Student: What is the target, and where does the binder sit?

Tutor: It is a thioredoxin-dependent peroxiredoxin from Ustilaginaceae. The site combines a helix tip rich in glycine and threonine with loops bearing lysine and arginine. All structures and outcomes here are predictions, untested by experiment.

Student: The target sequence is: MSEAPRRSARNAGKPAAPAAAPKPAAKPAVAKRKADTDADGEKKPKAKASGVLKVGDPLPALTLKTDEGKDISTADLSDAVIFTYPKANTGGCTTQAKLFRDTHDEFVAAKYAVYGLSNDSPTSLANWKAKQNFRYTLISDPQRELIKHLTGAADKTRRSHFVVKAGKLAMSEVSVKPAESAPASLAFVQNN

The starting minibinder, of 93 residues, is: QQHYQHFYKIVGLMSLETLKNLVDELEYEYEEEMLDWEIVAENVTFAVNEHVEGVTPEELQEFLEDLKEIYEEGPGKVVEVFRQLFEEKQQQQ

Co-folded model of the target and the binder:
């Protein structure tokens, strides 16, 4: 077998301790500031609210695409677990999603549908779902419209999970570890 | 006394896209203050198993042992090393 990888042109010296590990980390706390009244002035819907959802709040009514490219209304997610993840087809996101896959029957037995949610395109989600054999719907939110209401951020997708019960947010945990997400979600739906 | 030869060999086999996705994931976990060894190993193992051909289980173990020594200098060091390798690969003609 050959021994010389073609790329030895940069078997660089070892890491002499690179300098600090810089990080831009900004989470906008979205102040409100939007808009205004309609002509009727009465039903300014919560669609312009920029605050993060609290337990007890209904989900906003948005139309998003699924991994199959079909429309889904987020107002129809009445008894659901929604997990969010930074980017499809990465290690942590796949670990999280596989645990939801492997416990999917237990969520269904508790009468909850499972949904994954990220800003990936429908096509990327479809490919990931097929490769990993996920048995639940992945929702594409390219502008992070639902994600920002759930997690509080529009400029990144934090790894999180949420339980919706009877159309209202029942549990919210933001910034969770991949392997802990499905078990914590399952424990909640089985005990509440 | 190692020069992290197994680590650099395997990372050198990663495509630019694989390195970028790995850096982005590790940076996310680091910024969220959630980057521990289990998460580092999980993400790097996924990248190797999914995107680097011809790596035996023994080579993966040696690679992870080298990586663990880097991690012992702190999770931020892991992020910095991968970011530097990504930037070096990005600049090659």
């Amino acid at each position: 077998m050959s021994e010389a990888p073609r790329r030895s042109a940069r078997n660089a010296g070892k890491p002499a301790a690179p300098a600090a590990a810089p990080k831009p980390a900004a989470k906008p706390a979205v102040a409100k500031r939007k808009a205004d009244t309609d002509a009727d002035g009465e039903k300014k819907p919560k669609a312009k609210a920029s605050g993060v959802l609290k337990v007890g709040d209904p989900l906003p009514a948005l139309t998003l695409k699924t991994d199959e490219g079909k429309d889904i209304s987020t107002a129809d997610l009445s008894d659901a677990v929604i997990f969010t993840y930074p980017k499809a087809n990465t290690g942590g996101c796949t670990t999280q999603a596989k645990l939801f896959r492997d416990t999917h029957d237990e969520f269904v037995a508790a009468k909850y549908a499972v949904y994954g949610l990220s800003n990936d395109s429908p096509t990327s989600l479809a490919n990931w779902k097929a490769k990993q054999n996920f048995r639940y719907t992945l929702i594409s939110d390219p502008q992070r419209e639902l994600i920002k209401h759930l997690t509080g951020a529009a400029d990144k997708t934090r790894r999180s999970h949420f339980v919706v019960k009877a159309g209202k947010l029942a549990m919210s945990e933001v910034s969770v570890k991949p392997a802990e997400s499905a078990p914590a979600s399952l424990a909640f739906v089985q005990n509440n | 006394q190692q020069h992290y030869q197994h680590f650099y060999k395997i990372v050198g086999l990663m495509s630019l896209e694989t390195l970028k996705n790995l850096v982005d994931e590790l940076e996310y976990e680091y910024e969220e203050e959630m980057l521990d060894w289990e998460i580092v190993a999980e993400n790097v193992t996924f990248a190797v198993n999914e995107h680097v051909e011809g790596v035996t289980p023994e080579e993966l173990q040696e690679f992870l042992e080298d990586l663990k020594e880097i991690y012992e200098e702190g999770p931020g060091k892991v992020v910095e090393v991968f970011r530097q390798l990504f930037e070096e690969k990005q600049q090659q003609q």

How do E42Y and K77G fare against this initial reference?

Tutor: Binder Glu42 hydrogen-bonds to target Thr95, while binder Lys77 has no stable partner. The pair is disfavored by the calculation. No reliable placement emerges, so losing that bond is only a possible cause.

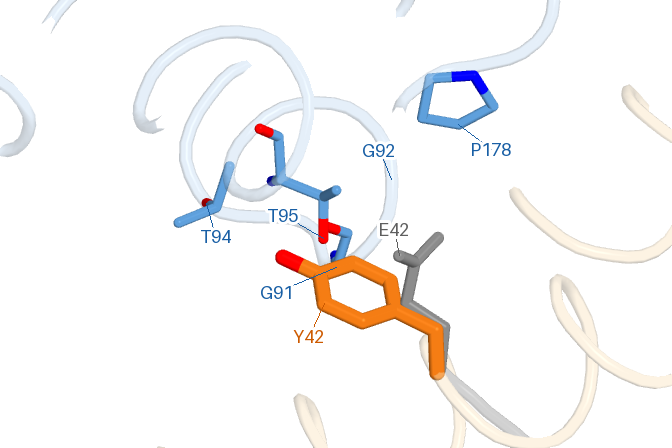
E42Y overlaid on the earlier pose near target Thr95, with the old side chain gray, the new one orange and target residues blue. Here and below, any dashes link polar atoms that lie close in one sampled model; some don't hold up in repeat predictions, and the text doesn't count them.

Student: What about Y30D and F46Y?

Tutor: Binder Tyr30 touches target Lys23, and binder Phe46 lies against target Asn89, Thr90, Gly91 and Thr94. The score is essentially unchanged, so the reference stays. The new hydroxyl bonds to target Asn89, Thr94 and Gln132, but the Lys23 contact disappears, perhaps cancelling a benefit.

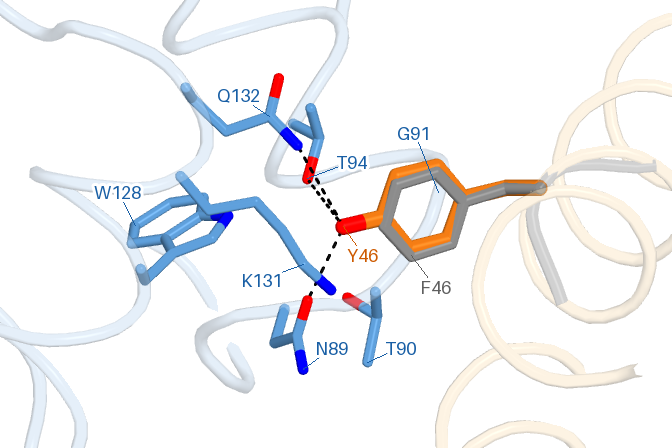
F46Y beside target Asn89, Thr94 and Gln132.

Student: And E25I with F46Y?

Tutor: Binder Glu25 hydrogen-bonds to target Thr90 and pairs with Arg159; binder Phe46 covers the patch around target Gly91. This variant outperforms in silico and becomes the reference. Binder Ile25 rests against target Pro86 and Thr90, and the tyrosine makes the same bonds as before. Nonpolar packing may suit that proline, though neither substitution is tested alone.

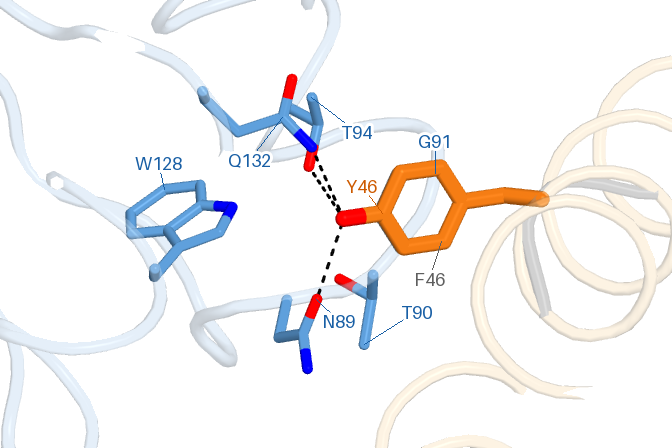
F46Y with target Asn89, Thr90, Thr94 and Gln132.

Student: What do E59Q and Q84R do?

Tutor: Neither binder Glu59 nor Gln84 consistently reaches the target. The calculation gives about a tie, and neither substitution is kept. Their replacements also lack stable contacts, which probably explains it.

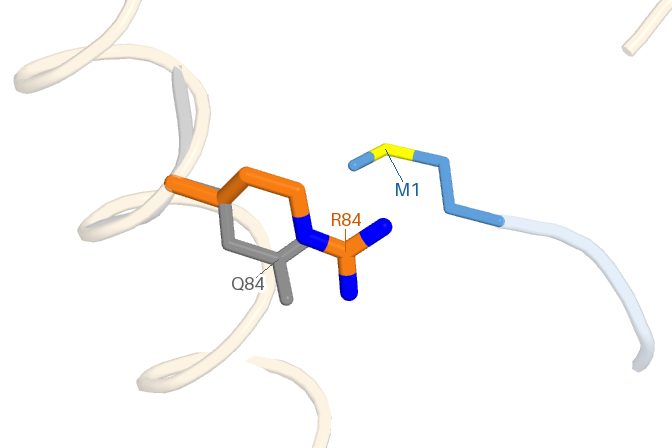
Q84R with target Met1.

Student: The next round combines Y28D and E33L.

Tutor: Binder Tyr28 leans on target Pro86 and Arg158 and bonds to the Arg159 backbone; binder Glu33 has no regular partner. The result is a predicted loss. The aspartate only grazes target Pro86 and Lys156, and the leucine brushes the target's N-terminal region. Removing the ring's broad surface is a plausible cause.

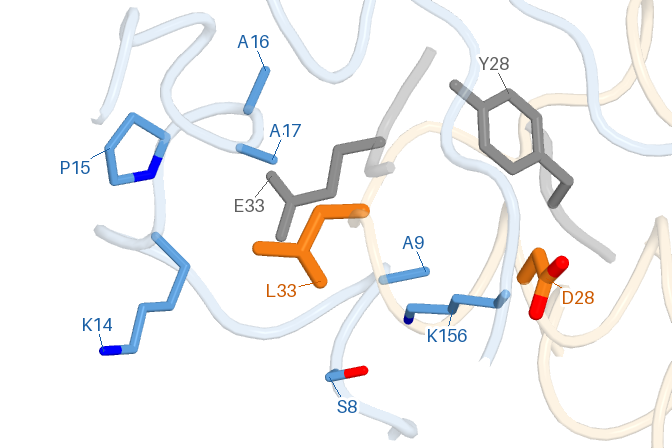
Y28D and E33L with target Lys156 and Lys14 through Ala17.

Student: How about I25M and E32Q?

Tutor: Binder Ile25 contacts target Pro86 and Thr90, while binder Glu32 forms salt bridges with target Lys156 and Arg158. The variant is far inferior by the score. Methionine retains the packing and adds target Cys93, but glutamine trades the bridges for a hydrogen bond to target Ser175. The missing charge may be costly.

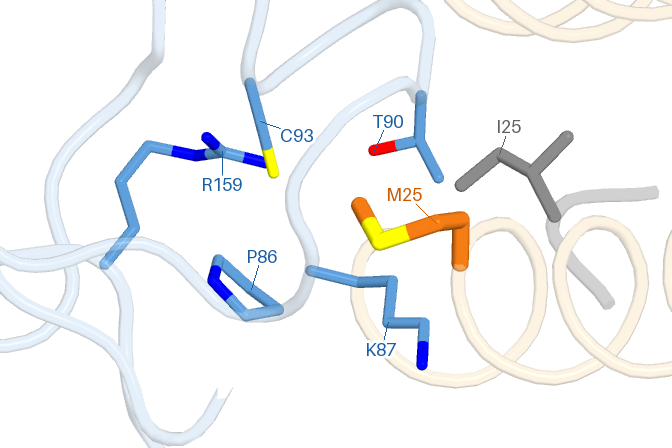
I25M among target Pro86, Thr90 and Cys93.

Student: And N21H with I25Y?

Tutor: Binder Asn21 touches target Lys87, beside the isoleucine's Pro86 and Thr90 patch. The predicted loss is large. The binder cannot be placed with confidence, so contacts offer no explanation, although tyrosine might be too bulky here.

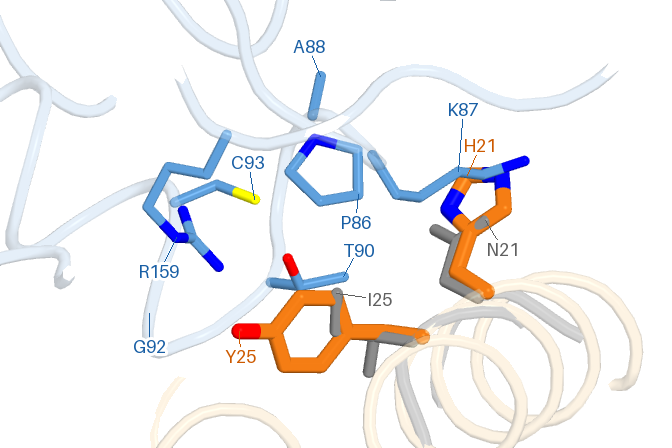
N21H and I25Y overlaid on the earlier pose near target Pro86, Lys87 and Thr90.

Student: What happens with N43A and Y46F?

Tutor: Binder Asn43 bonds to the backbone of target Gly91 and Gly92, and binder Tyr46 to target Asn89, Thr94 and Gln132. This pair underperforms in silico. The ring's packing survives, but both positions lose their hydrogen bonds, and either loss could matter.

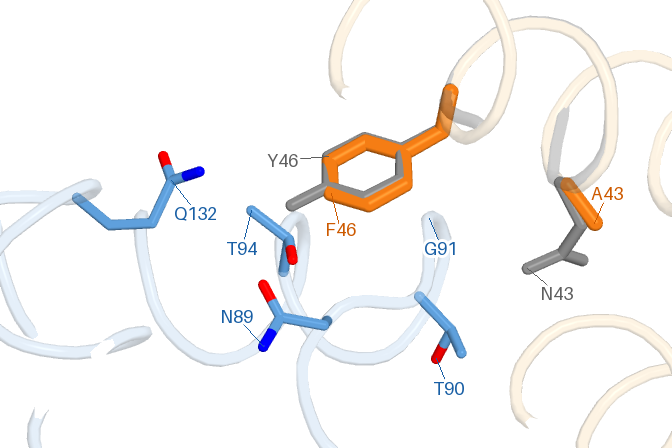
N43A and Y46F near target Asn89, Gly91 and Gln132.

Student: What of E32D and N43D?

Tutor: Binder Glu32 pairs with target Lys156 and Arg158, and binder Asn43 bonds to the target's glycine backbone. The variant is superior by the score and becomes the reference. Binder Asp32 engages target Arg158 and Ser175, binder Asp43 bonds to target Gly92, and the binder's Met34 and Asp36 gain contacts along target Ser175 to Lys177. The shorter acid at 32 may draw that loop closer, while a carboxylate at 43 may suit the backbone amides at a helix start.

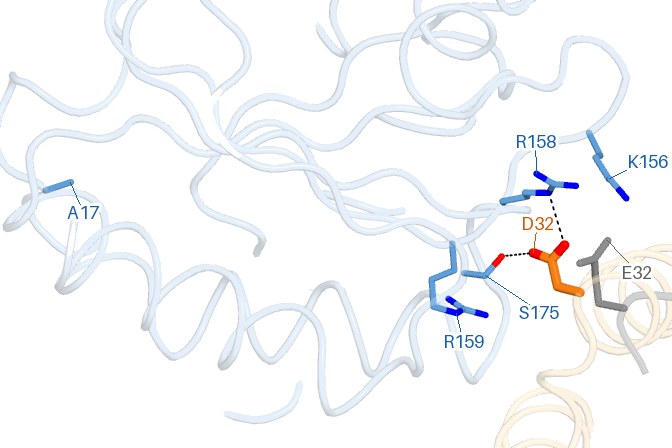
E32D beside target Lys156, Arg158 and Ser175.

Student: And I39W with E42Q?

Tutor: Binder Ile39 sits against target Pro178, and binder Glu42 against target Thr95. The calculation strongly disfavors the pair. No dependable pose results, so crowding by tryptophan is only a guess.

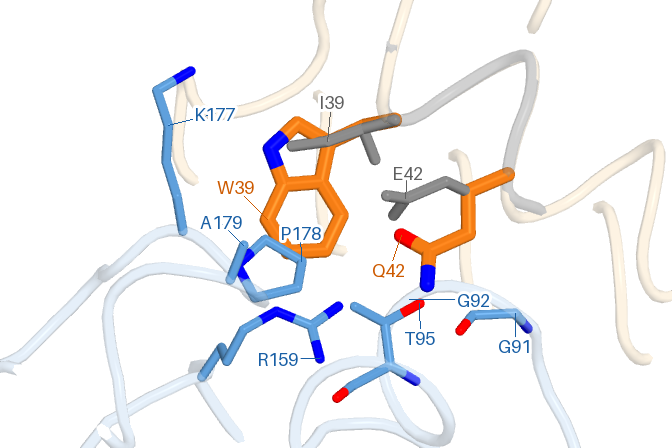
I39W and E42Q overlaid on the earlier pose near target Thr95 and Pro178.

Student: How do D32E and Y46F compare?

Tutor: Binder Asp32 engages target Arg158 and Ser175; binder Tyr46 bonds to target Asn89 and Gln132. This round brings a predicted loss. Glutamate bridges target Lys156 and Arg158, but the recently gained loop contacts vanish, as do the hydroxyl's bonds. An extra salt bridge apparently cannot compensate.

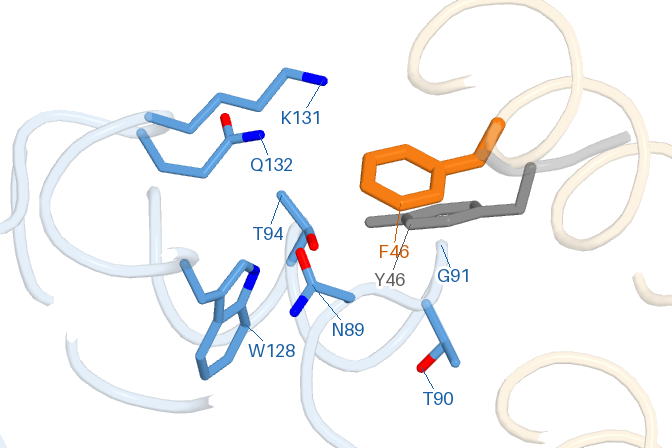
Y46F with target Asn89, Thr94 and Gln132.

Student: What about D43I and H51R?

Tutor: Binder Asp43 bonds to the target's Gly92 backbone, and binder His51 just brushes target Asn89. The design is inferior by the score. Both replacements make only glancing contact. Isoleucine's side chain cannot accept a hydrogen bond, which probably contributes.

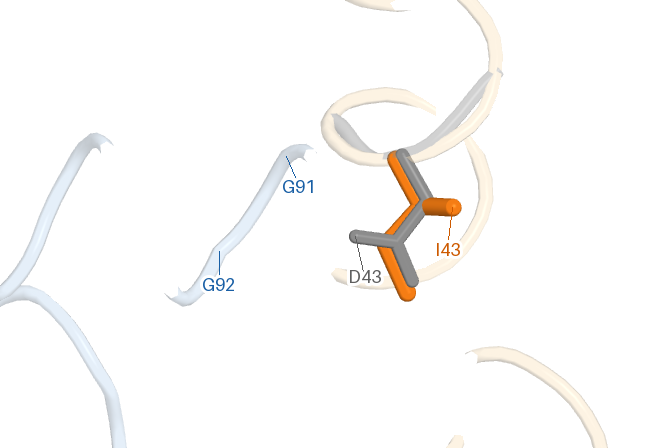
D43I beside target Gly91 and Gly92.

Student: And E29V with D32P?

Tutor: Binder Glu29 and Asp32 pair with target Arg159 and Arg158, respectively. The variant underperforms by a wide margin in silico. Valine meets target Pro86, proline finds no lasting partner, and both original bridges disappear. Proline may also distort the binder's helix.

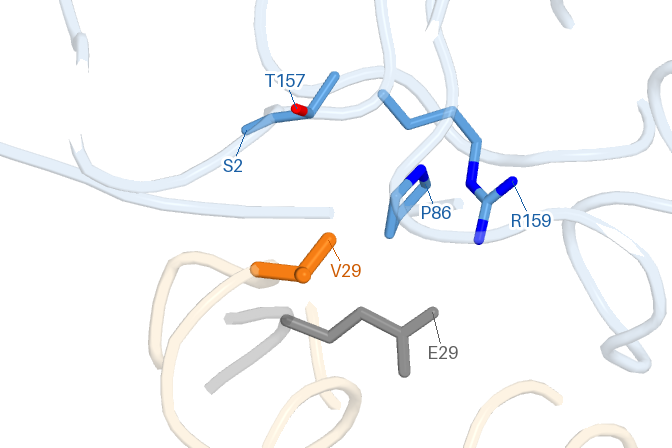
E29V near target Pro86 and Arg159.

Student: What comes of H51F and D66E?

Tutor: Binder His51 skims target Asn89, while binder Asp66 has no persistent contact. The pair is favored by the calculation and becomes the reference. Phenylalanine only grazes target Asn89 and Lys131, and the glutamate remains unengaged, so the contacts do not explain the gain.

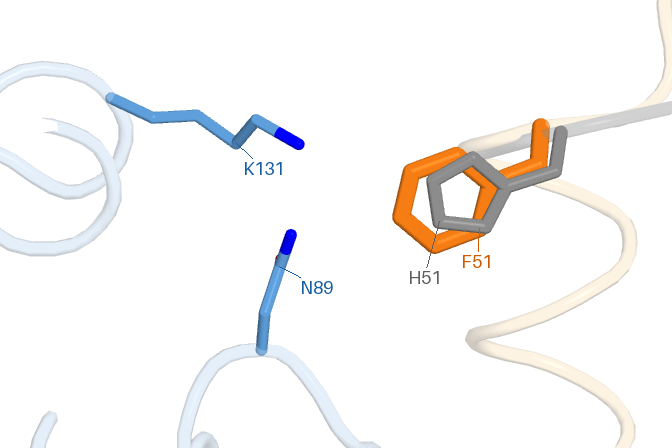
H51F with target Asn89 and Lys131.

Student: How about N21E and D43Q?

Tutor: Binder Asn21 touches target Lys87, and binder Asp43 bonds to target Gly92. A large predicted loss follows. Yet glutamate still touches Lys87, and glutamine bonds to the target's Gly91 and Gly92 backbone. Contacts leave this unexplained, though the pose shifts, perhaps to accommodate the longer side chains.

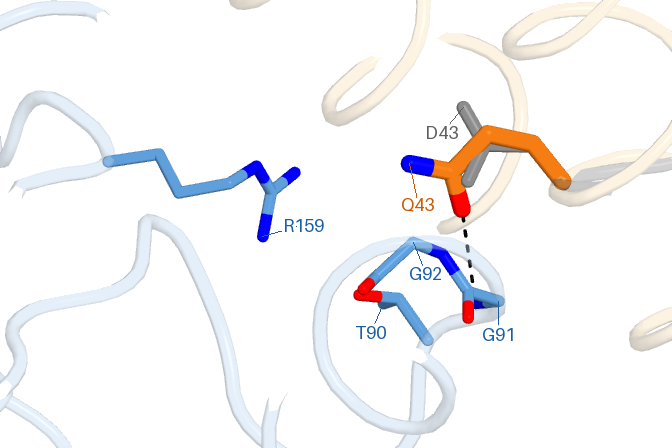
D43Q beside target Gly91 and Gly92.

Student: And D43A with Y46F?

Tutor: Binder Asp43 bonds to target Gly92, and binder Tyr46 to target Asn89 and Gln132. The result is far inferior by the score. Alanine scarcely reaches target Gly91, and phenylalanine keeps only the packing, suggesting again that these polar contacts matter as a group.

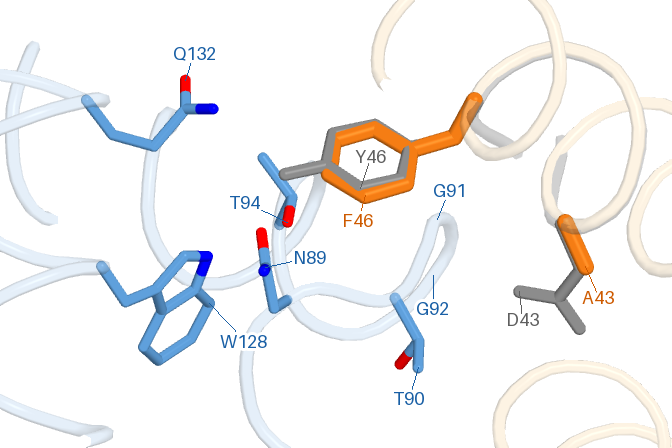
D43A and Y46F near target Asn89, Gly92 and Gln132.

Student: What do D32Q and I39A give?

Tutor: Binder Asp32 pairs with target Arg158, and binder Ile39 rests on target Pro178. The calculation disfavors the change. Glutamine merely brushes target Ala19 and Ser175, and alanine has no stable contact. Lost charge and lost packing could both contribute.

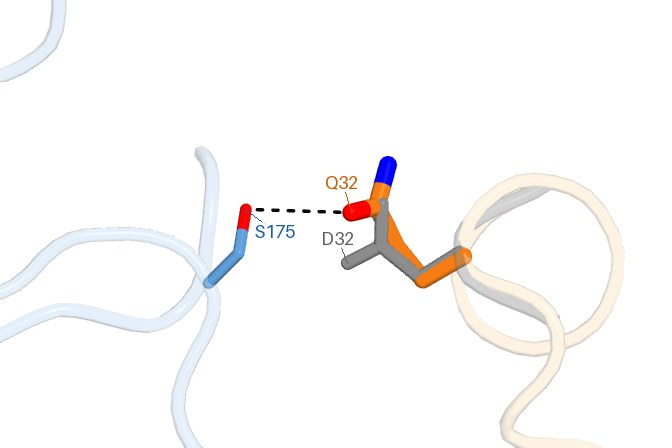
D32Q near target Ser175.

Student: And D32E with F51D?

Tutor: Binder Asp32 bridges to target Arg158, while binder Phe51 lightly touches target Asn89 and Lys131. The variant underperforms in silico. In a different pose, glutamate pairs with target Lys156 instead, and the new aspartate holds no contact. Either substitution might drive the rearrangement.

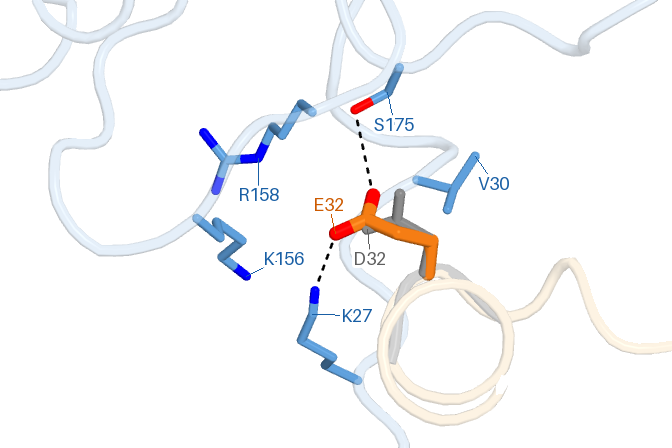
D32E with target Lys156, Arg158 and Ser175.

Student: Which design is best overall?

Tutor: The reference carrying E25I, E32D, N43D, F46Y, H51F and D66E. It is far superior to the start by the score, and its predicted interface is confident.

Its sequence is: QQHYQHFYKIVGLMSLETLKNLVDILEYEYEDEMLDWEIVAEDVTYAVNEFVEGVTPEELQEFLEELKEIYEEGPGKVVEVFRQLFEEKQQQQ

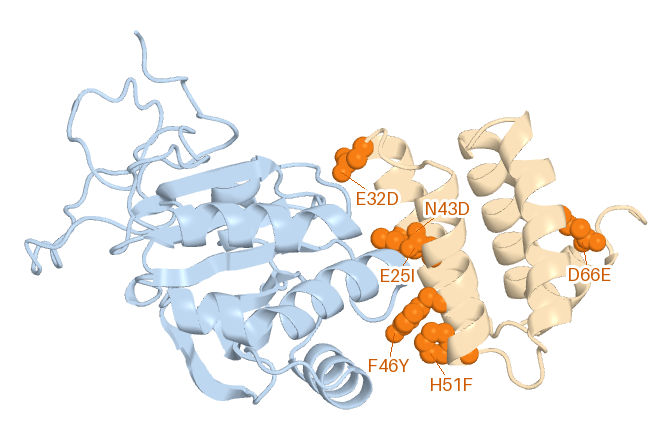
The final complex, with the target pale blue, the binder pale orange and side chains that differ from the start as orange spheres.

Student: So what does this target want from a binder?

Tutor: Substitutions come in pairs here, so individual preferences are inferences. The predictions favor acids facing the target's basic residues: binder Glu29, Asp32, Asp36 and Glu50 meet target Arg159, Arg158, Lys177 and Lys131, respectively, though positions 36 and 50 are never varied. Around the target's helix tip, they favor a short acid at binder position 43 for the Gly92 backbone, and tyrosine at 46 for both packing and hydrogen bonds.

They also favor nonpolar contact with the target's prolines, with binder Ile25 and Tyr28 on Pro86 and binder Ile39 on Pro178. Binder Phe51 and Glu66 accompany a gain for unclear reasons. The calculations argue against lengthening or neutralizing the binder's aspartates at 32 and 43, removing the ring at 28 or the hydroxyl at 46, putting proline at 32, and placing large aromatics at 25, 39 or 42.